Designing a minibinder against a DUF3088 protein from Sphingopyxis witflariensis

The target is a DUF3088 domain-containing protein, or possibly one domain of it: MQLLDARRDDGSPGRDANRPRRFPTGAGRRFTCGSARGHRRCSIVSGDIWMQPTLYLLAPSLDEQPLVCPECALIEGIMAYYPAIRGAVAVKRIGFSRPRADLVAALGEPHQSAPVVIFPAGADAPAAAHAGLDGKRFLAGGEAIAAYFADLGLAGRLAS

The starting binder is a helical protein of 77 residues: SQSELQRRLTRLLARRKGSLDSPEFAREVARIFKEVMPDRLKEGIEAFLNSPMMRAIFESRGASRENFERAIEEALS

Predicted structure:
């Protein structure tokens, strides 16, 4: 069973040690970004040029509700095959019970299905994404989300 | 604009099937940054490479960040 990767926690030191090196000195131009605005112009490109979306999944359980969401299981399986996805999006696992507060707040009461990827306001979202609340967009369902990951090259495409 | 940059880079990634550390890919990335943020090219490219999304895409496609950095420096020179 490869459902969970308990031997690979987030922030594993061995994985970080194998990351590519910093920008080499071959960049040619020295630049600095101070913590105060007083002595150098910082880039207006704040940290991440990709406004990070959040993937919501229903957590499986064997407790009082021994349920699994089949489309969430599909996405969990894709992430098991392509573990880098966990770094690309923020992943949240929530309960089956309604109301699902995070989804209601972001998307409105009618849009509480999972799996769902929510794009923050102002972020570019795929054309297939639907409108949520307050400028947010979302992709719902295992098929749409898998296609999104494949289009970015984070995963293989679902076989037909 | 950041949204424009993300859109153009996403379309480029969707078209590209091979490795991302080739000179051809680096030239396409350089072109996008030159058109969208010409006055902050190197800062923008560094932020691009450091984003969690791009780190994940490079990892998933087996692309060398070091090789891309060399290729993009050539494309900018």
């Amino acid at each position: 069973m490869q459902l969970l990767d308990a031997r690979r926690d987030d922030g594993s030191p061995g994985r970080d040690a194998n990351r590519p090196r910093r920008f080499p000195t071959g960049a040619g131009r020295r630049f600095t970004c101070g913590s105060a605005r007083g002595h150098r112009r910082c880039s207006i490109v704040s940290g991440d040029i990709w406004m990070q979306p959040t993937l919501y999944l229903l957590a499986p359980s064997l407790d009082e509700q021994p349920l699994v969401c089949p489309e969430c299981a599909l996405i969990e399986g894709i992430m098991a095959y392509y573990p880098a996805i966990r770094g690309a999006v923020a992943v949240k696992r929530i309960g089956f019970s309604r109301p699902r507060a995070d989804l209601v707040a972001a998307l409105g009461e009618p849009h509480q299905s999972a799996p769902v990827v929510i794009f923050p306001a102002g972020a570019d979202a795929p054309a297939a994404a639907h409108a949520g609340l307050d400028g947010k967009r979302f992709l719902a369902g295992g098929e749409a989300i898998a296609a999104y990951f494949a289009d970015l090259g984070l995963a293989g495409r679902l076989a037909s | 604009s950041q949204s424009e940059l993300q859109r153009r880079l996403t379309r480029l990634l969707a078209r590209r099937k091979g490795s991302l550390d080739s000179p051809e890919f680096a030239r396409e990335v350089a072109r996008i940054f030159k058109e969208v943020m010409p006055d902050r090219l190197k800062e923008g490219i560094e932020a691009f490479l450091n984003s969690p999304m791009m780190r994940a895409i490079f990892e998933s496609r087996g692309a060398s960040r070091e090789n891309f950095e060399r290729a993009i420096e050539e494309a900018l020179s």

The site centres on the target's stretch from Cys42 to Pro53, which includes Ile49 and Trp50. Around it lie Ala84 and Ala88 on a helix, a loop bearing Asp124, and the segment from Asp151 to Leu154. The binder meets this surface mainly with its first, third and fourth helices. All structures and effects described here come from a prediction model, and binding was never measured.

The first candidate changes binder Ala14 to Gln and Gly44 to Lys. Ala14, on the first helix, only grazes target Asp151, and Gly44, on the third, grazes target Val45. Predicted affinity is essentially unchanged, so the starting design remains the current lead. The binder shifts, and Gln14 rests against Asp151 while Lys44 hardly reaches target Ile49. The replacements may each do little, or they may cancel.

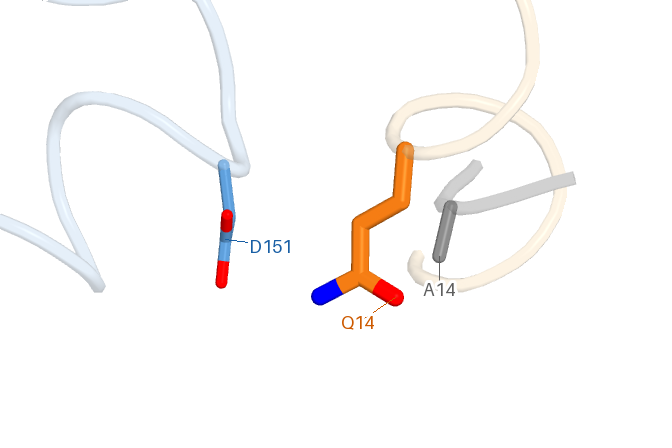
Binder Ala14 to Gln beside target Asp151, with the old side chain gray, the new one orange and the target blue. Only one of the repeated predictions is pictured each time, with dashes for its possible hydrogen bonds; a bond that most other predictions lack is treated as absent in the text.

Next come Arg7 to Asn and Leu13 to Asn in the binder's first helix, where the old residues lie against target Asp124 and Trp50, respectively. Predicted affinity decreases sharply. The model cannot place this binder with confidence. Asparagine is short, polar and a poor helix former, so either replacement could be responsible.

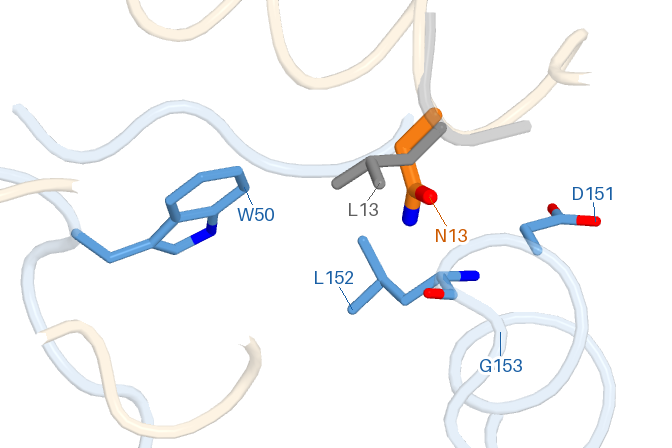
Binder Leu13 to Asn, overlaid on the earlier pose, with target Trp50, Asp151, Leu152 and Gly153.

Another candidate pairs Ala14 to Gln, near target Asp151, with Ser60 to Ala, where the binder's fourth helix touches target Leu154. There is a large increase in predicted affinity, and this becomes the current lead. Ala60 keeps the Leu154 contact and Gln14 only brushes Asp151, while the binder resettles to bring its Gln2 against target Met51 and its Pro52 against target Gln52. Alanine plausibly suits both a helix and a leucine neighbour better than serine does, but neither replacement is tested alone.

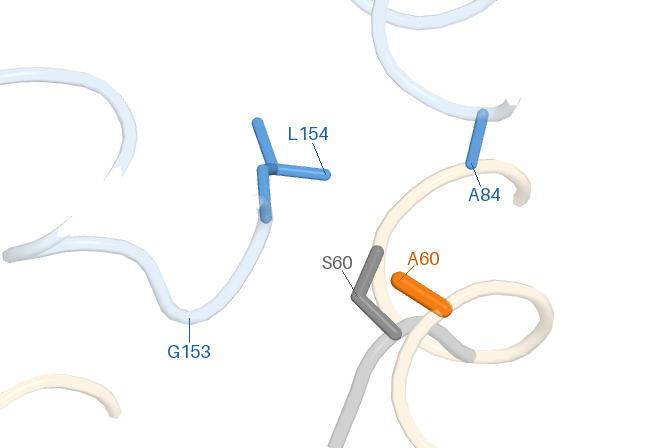
Binder Ser60 to Ala with target Ala84, Gly153 and Leu154.

Binder Glu43, on the third helix, makes only glancing contact with target Val45. With Glu43 to Ile, predicted affinity decreases. Ile43 finds target Phe31, but the binder moves and its Pro52 leaves target Gln52. The new hydrophobic contact apparently does not pay for the rearrangement.

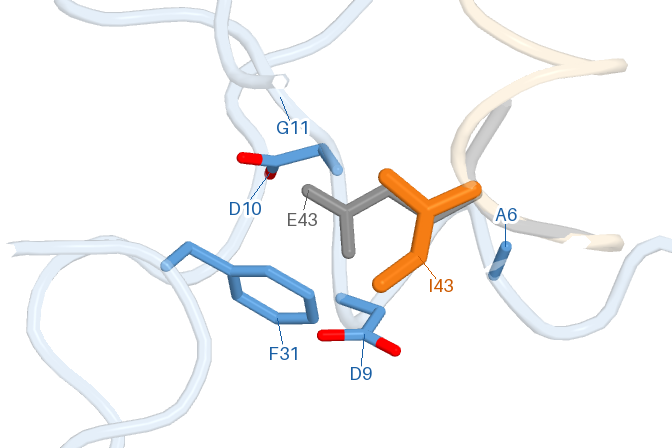
Binder Glu43 to Ile, with the old binder overlaid on the new pose, among target Ala6, Asp9, Asp10, Gly11 and Phe31.

The following candidate combines Arg15 to Gln and Gly44 to Lys. Binder Arg15 has no consistent partner on the target, and Gly44 now skims target Ile49. The pair decreases predicted affinity. Neither new side chain gains a real contact, and in the altered pose binder Phe48 meets target Trp50 while binder Ala47 loses Ile49. The cost cannot be assigned to either replacement.

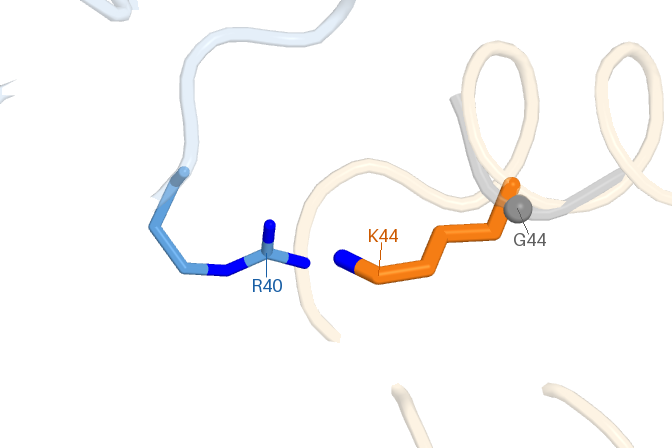
Binder Gly44 to Lys near target Arg40, with the old binder overlaid on the new pose.

In the loop before the binder's third helix, Arg40 lightly touches target Ile44 and Val45. Changing Arg40 to Met leaves predicted affinity about where it was, and the current lead stays. Met40 settles against target Cys42 and Val45, which suggests that nonpolar contact can stand in for the charged side chain here.

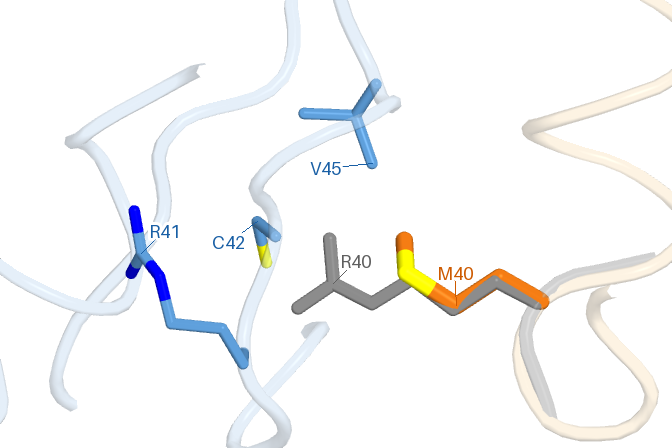
Binder Arg40 to Met, with the old binder overlaid on the new pose, beside target Arg41, Cys42 and Val45.

Arg61, on the binder's fourth helix, hydrogen bonds to the backbone of target Leu152. Arg61 to Lys brings a decrease in predicted affinity. Lys61 lies against target Gly153 without that bond, and binder Pro52 slips off target Gln52. Since the charge is the same, the reach and shape of arginine's guanidinium group probably matter.

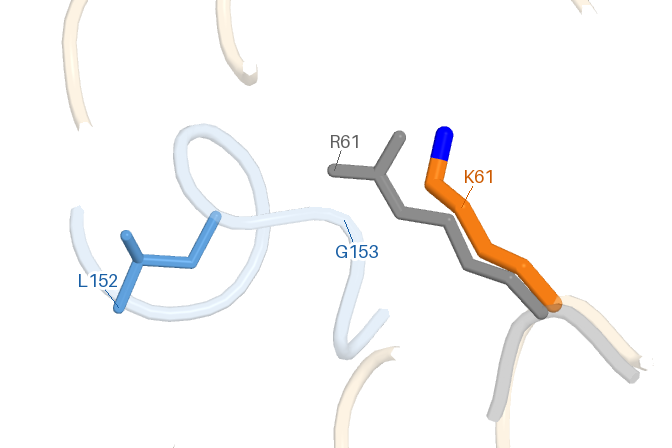
Binder Arg61 to Lys with target Leu152 and Gly153.

The next replacement is Ser51 to Ala, just before the binder's fourth helix, where the serine sits at the margin of target Asp48 and Trp50. Predicted affinity increases, and the current lead takes on Ala51. The alanine itself only brushes target Ser46 and Trp50. However, the pose adjusts so that binder Lys17 hydrogen bonds to the backbone of target Asp151, and binder Arg40 bonds to the backbone of target Cys42 and lies on Ile44. The benefit seems to come from better seating overall.

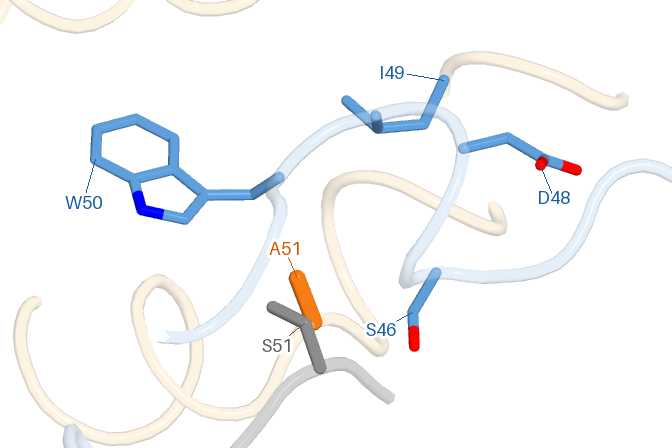
Binder Ser51 to Ala with target Ser46, Asp48, Ile49 and Trp50.

Binder Pro52 begins the fourth helix and rests on target Gln52. When a candidate changes Pro52 to Asn, predicted affinity decreases steeply. Asn52 makes only faint contact with target Gln52, Gly87 and Ala88, and the displaced binder loses the hydrogen bonds from its Gln6 to target Met51 and its Arg40 to target Cys42. Proline's ring may be fixing the local backbone shape.

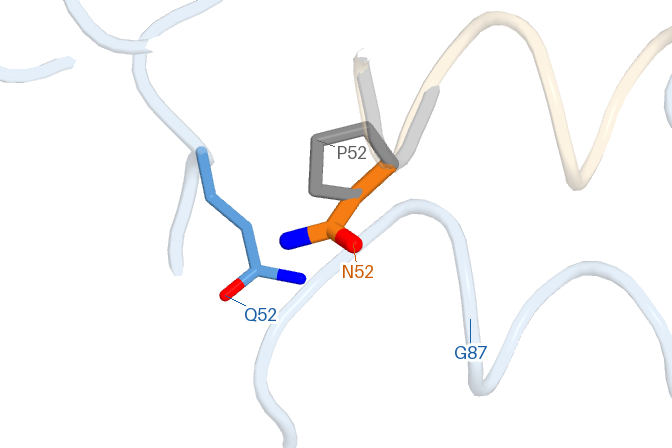
Binder Pro52 to Asn, with the old binder overlaid on the new pose, beside target Gln52 and Gly87.

Pro52 to Val puts a small hydrophobic residue at the same binder position, opposite target Gln52. This produces a large decrease in predicted affinity. No reliable pose emerges, suggesting that nonpolar character alone cannot substitute for proline.

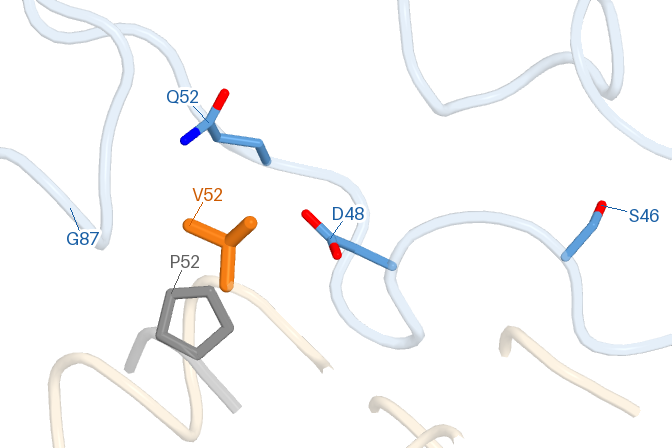
Binder Pro52 to Val with target Ser46, Asp48, Gln52 and Gly87.

Binder Arg40, now bonded to the backbone of target Cys42 and lying on Ile44, is tried as Arg40 to Gln. Predicted affinity decreases. Gln40 has no lasting partner, and binder Phe33, Met37 and Glu43 also lose contacts with target Ile49 or Ile44. Unlike methionine, glutamine seems to let this edge of the interface loosen.

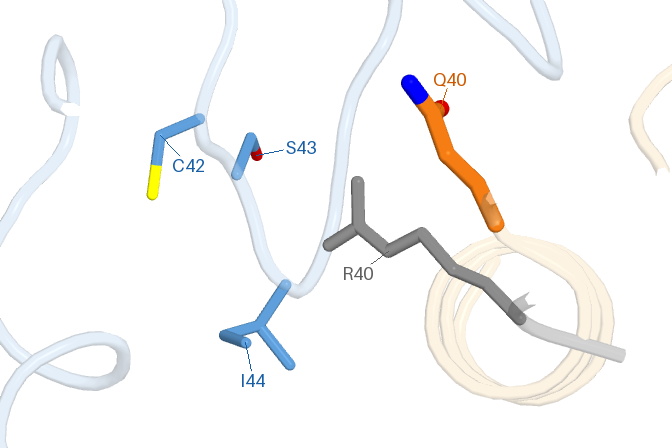
Binder Arg40 to Gln with target Cys42, Ser43 and Ile44.

Pro52 to Ile offers a larger hydrophobic side chain where the binder meets target Gln52. The decrease in predicted affinity is severe. The model finds no dependable placement. With polar and nonpolar substitutes all faring poorly, proline's constraint on the start of the helix is the likeliest explanation.

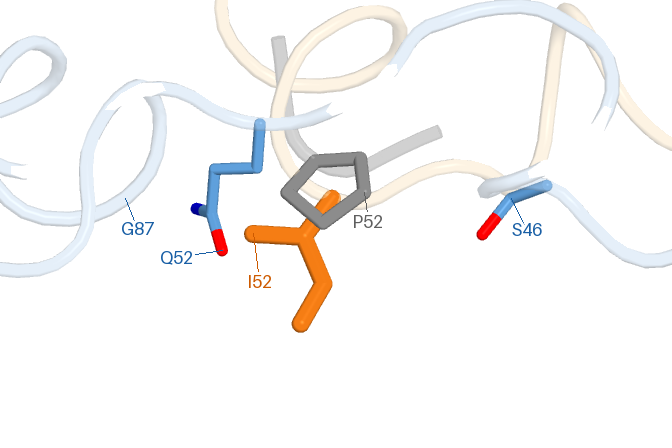
Binder Pro52 to Ile, overlaid on the earlier pose, with target Ser46, Gln52 and Gly87.

A further candidate makes Gln6 to His and Arg7 to Tyr. Binder Gln6 fits against target Trp50, Ala123 and Asp124 and hydrogen bonds to the backbone of Met51, while Arg7 leans on Asp124. Together they decrease predicted affinity markedly. His6 touches target Ile49 and bonds to Asp124 but gives up Trp50 and Met51, and Tyr7 finds no stable partner. Binder Arg11 loses its salt bridge to Asp124, and binder Leu13 leaves Trp50. The first helix appears to be unseated, though either replacement could be the cause.

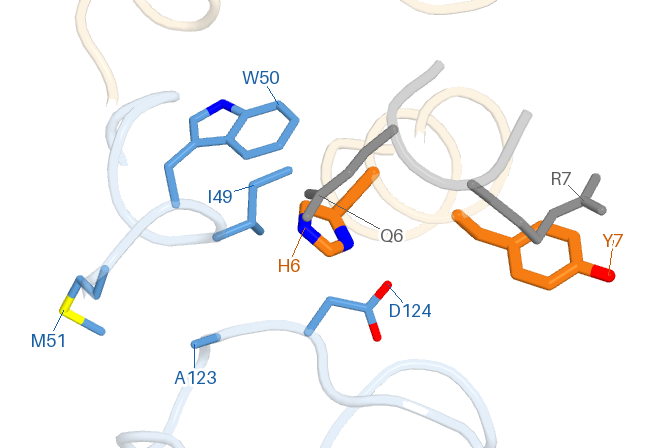
Binder Gln6 to His and Arg7 to Tyr with target Ile49, Trp50, Met51, Ala123 and Asp124.

On the same binder helix, Leu5 lies against target Ile49. With Leu5 to Met, predicted affinity increases, and this candidate becomes the current lead. Met5 keeps the Ile49 contact and the pose holds. Binder Leu9 gains target Trp50 and binder Arg61 gains target Gly153, although the Lys17 hydrogen bond goes. The flexible methionine may let the helix nestle more closely.

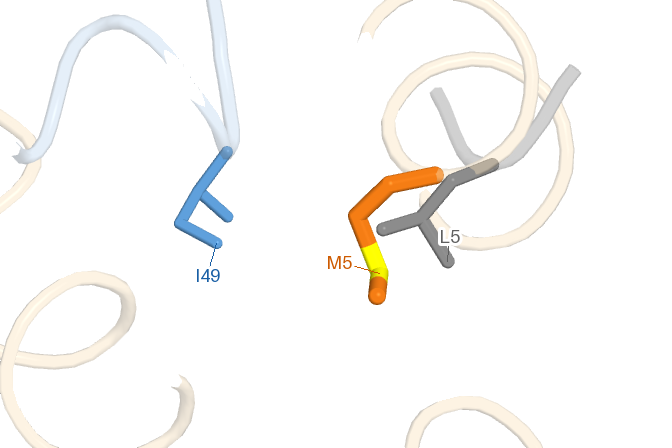
Binder Leu5 to Met against target Ile49.

Then comes Gln6 to Arg alone. In the current lead, this binder glutamine touches target Trp50, Ala123 and Asp124 and bonds to the backbones of Met51 and Asp124. Predicted affinity decreases greatly. Arg6 touches Asp124 and bonds to the Ala123 backbone, but abandons Trp50 and Met51, and binder Leu13 comes off Trp50 too. As with histidine, the side chain apparently cannot span the two target segments the way glutamine's amide does, despite the acidic neighbour.

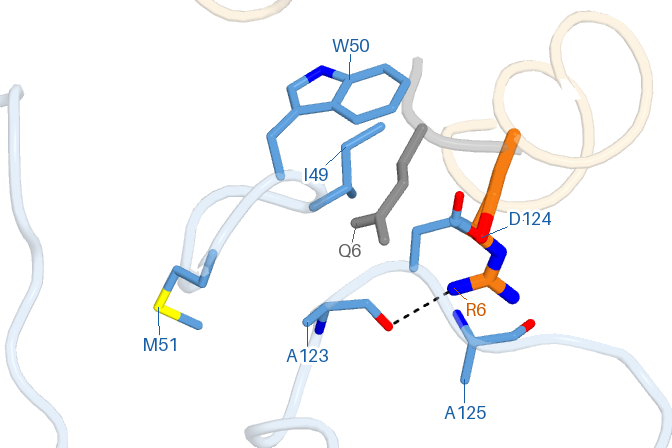
Binder Gln6 to Arg with target Ile49, Trp50, Met51, Ala123, Asp124 and Ala125.

Ala47, on the binder's third helix, tucks against target Ile44, Val45 and Ile49. Ala47 to Asp results in a large decrease in predicted affinity. Asp47 merely skims target Gly47 and Ile49, and the backbone hydrogen bonds made by binder Gln6 and Arg40 disappear. A carboxylate is probably costly in so tight and nonpolar a spot.

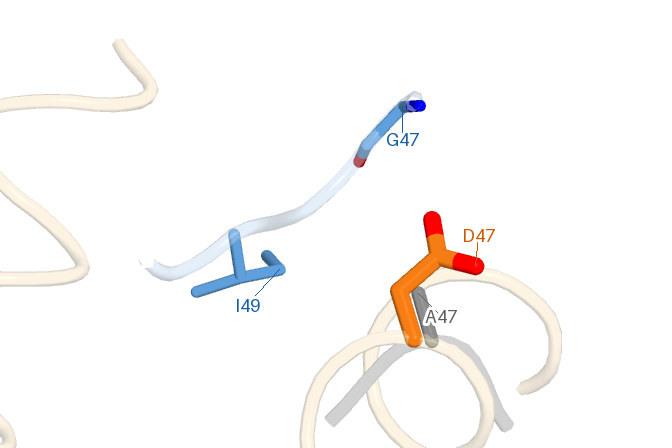
Binder Ala47 to Asp, with the old binder overlaid on the new pose, beside target Gly47 and Ile49.

Arg40 to Asn shortens the binder side chain that bonds to target Cys42 and lies on Ile44. Predicted affinity holds roughly level, and the current lead keeps its arginine. Asn40 retains Ile44 without the hydrogen bond, so that bond looks dispensable. Methionine and asparagine both stay in touch with this target loop, but why glutamine does not is unclear.

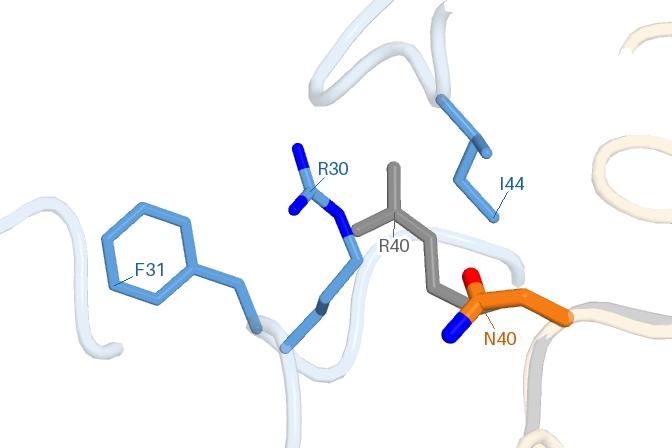
Binder Arg40 to Asn, with the old binder overlaid on the new pose, near target Arg30, Phe31 and Ile44.

The best design overall carries Leu5 to Met, Ala14 to Gln, Ser51 to Ala and Ser60 to Ala. Its interface is modelled with confidence, and its predicted affinity is far above that of the start: SQSEMQRRLTRLLQRRKGSLDSPEFAREVARIFKEVMPDRLKEGIEAFLNAPMMRAIFEARGASRENFERAIEEALS

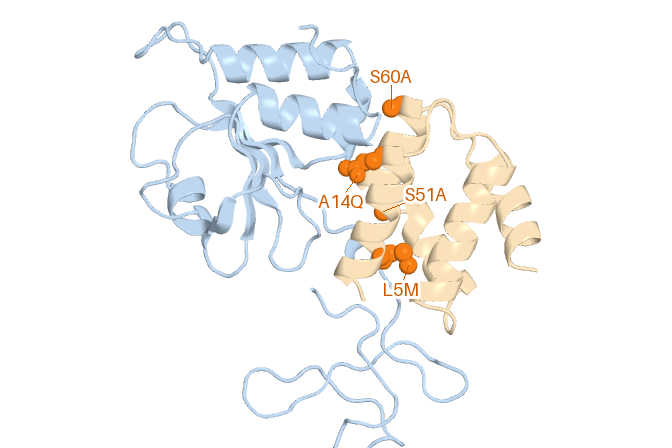
The final complex, with the target pale blue, the binder pale orange and the side chains that differ from the start as orange spheres.

For this target, the predictions favor a nonpolar cover over Ile49 and Trp50. Binder Met5, Phe33, Ala47 and Phe48 surround the isoleucine, while Leu9, Leu13, Met53 and Met54 meet the tryptophan, though most of these positions were not varied. The clearest preferences in the binder are glutamine at 6 to link target Met51 with Asp124, proline at 52 to begin the fourth helix, and a small uncharged residue at 47. The predictions also favor methionine over leucine at 5, alanine over serine at 51 and arginine over lysine at 61. Alanine at 60, facing target Leu154, is supported only together with Gln14.

Binder position 40 is more forgiving, accepting Arg, Met or Asn, though not Gln. The predictions argue against replacing Gln6 or Pro52, putting an acid at 47, or changing Arg7 and Leu13 together to asparagine. They also discourage gaining a peripheral hydrophobic contact, as Ile43 does, when it moves the binder off its existing seat.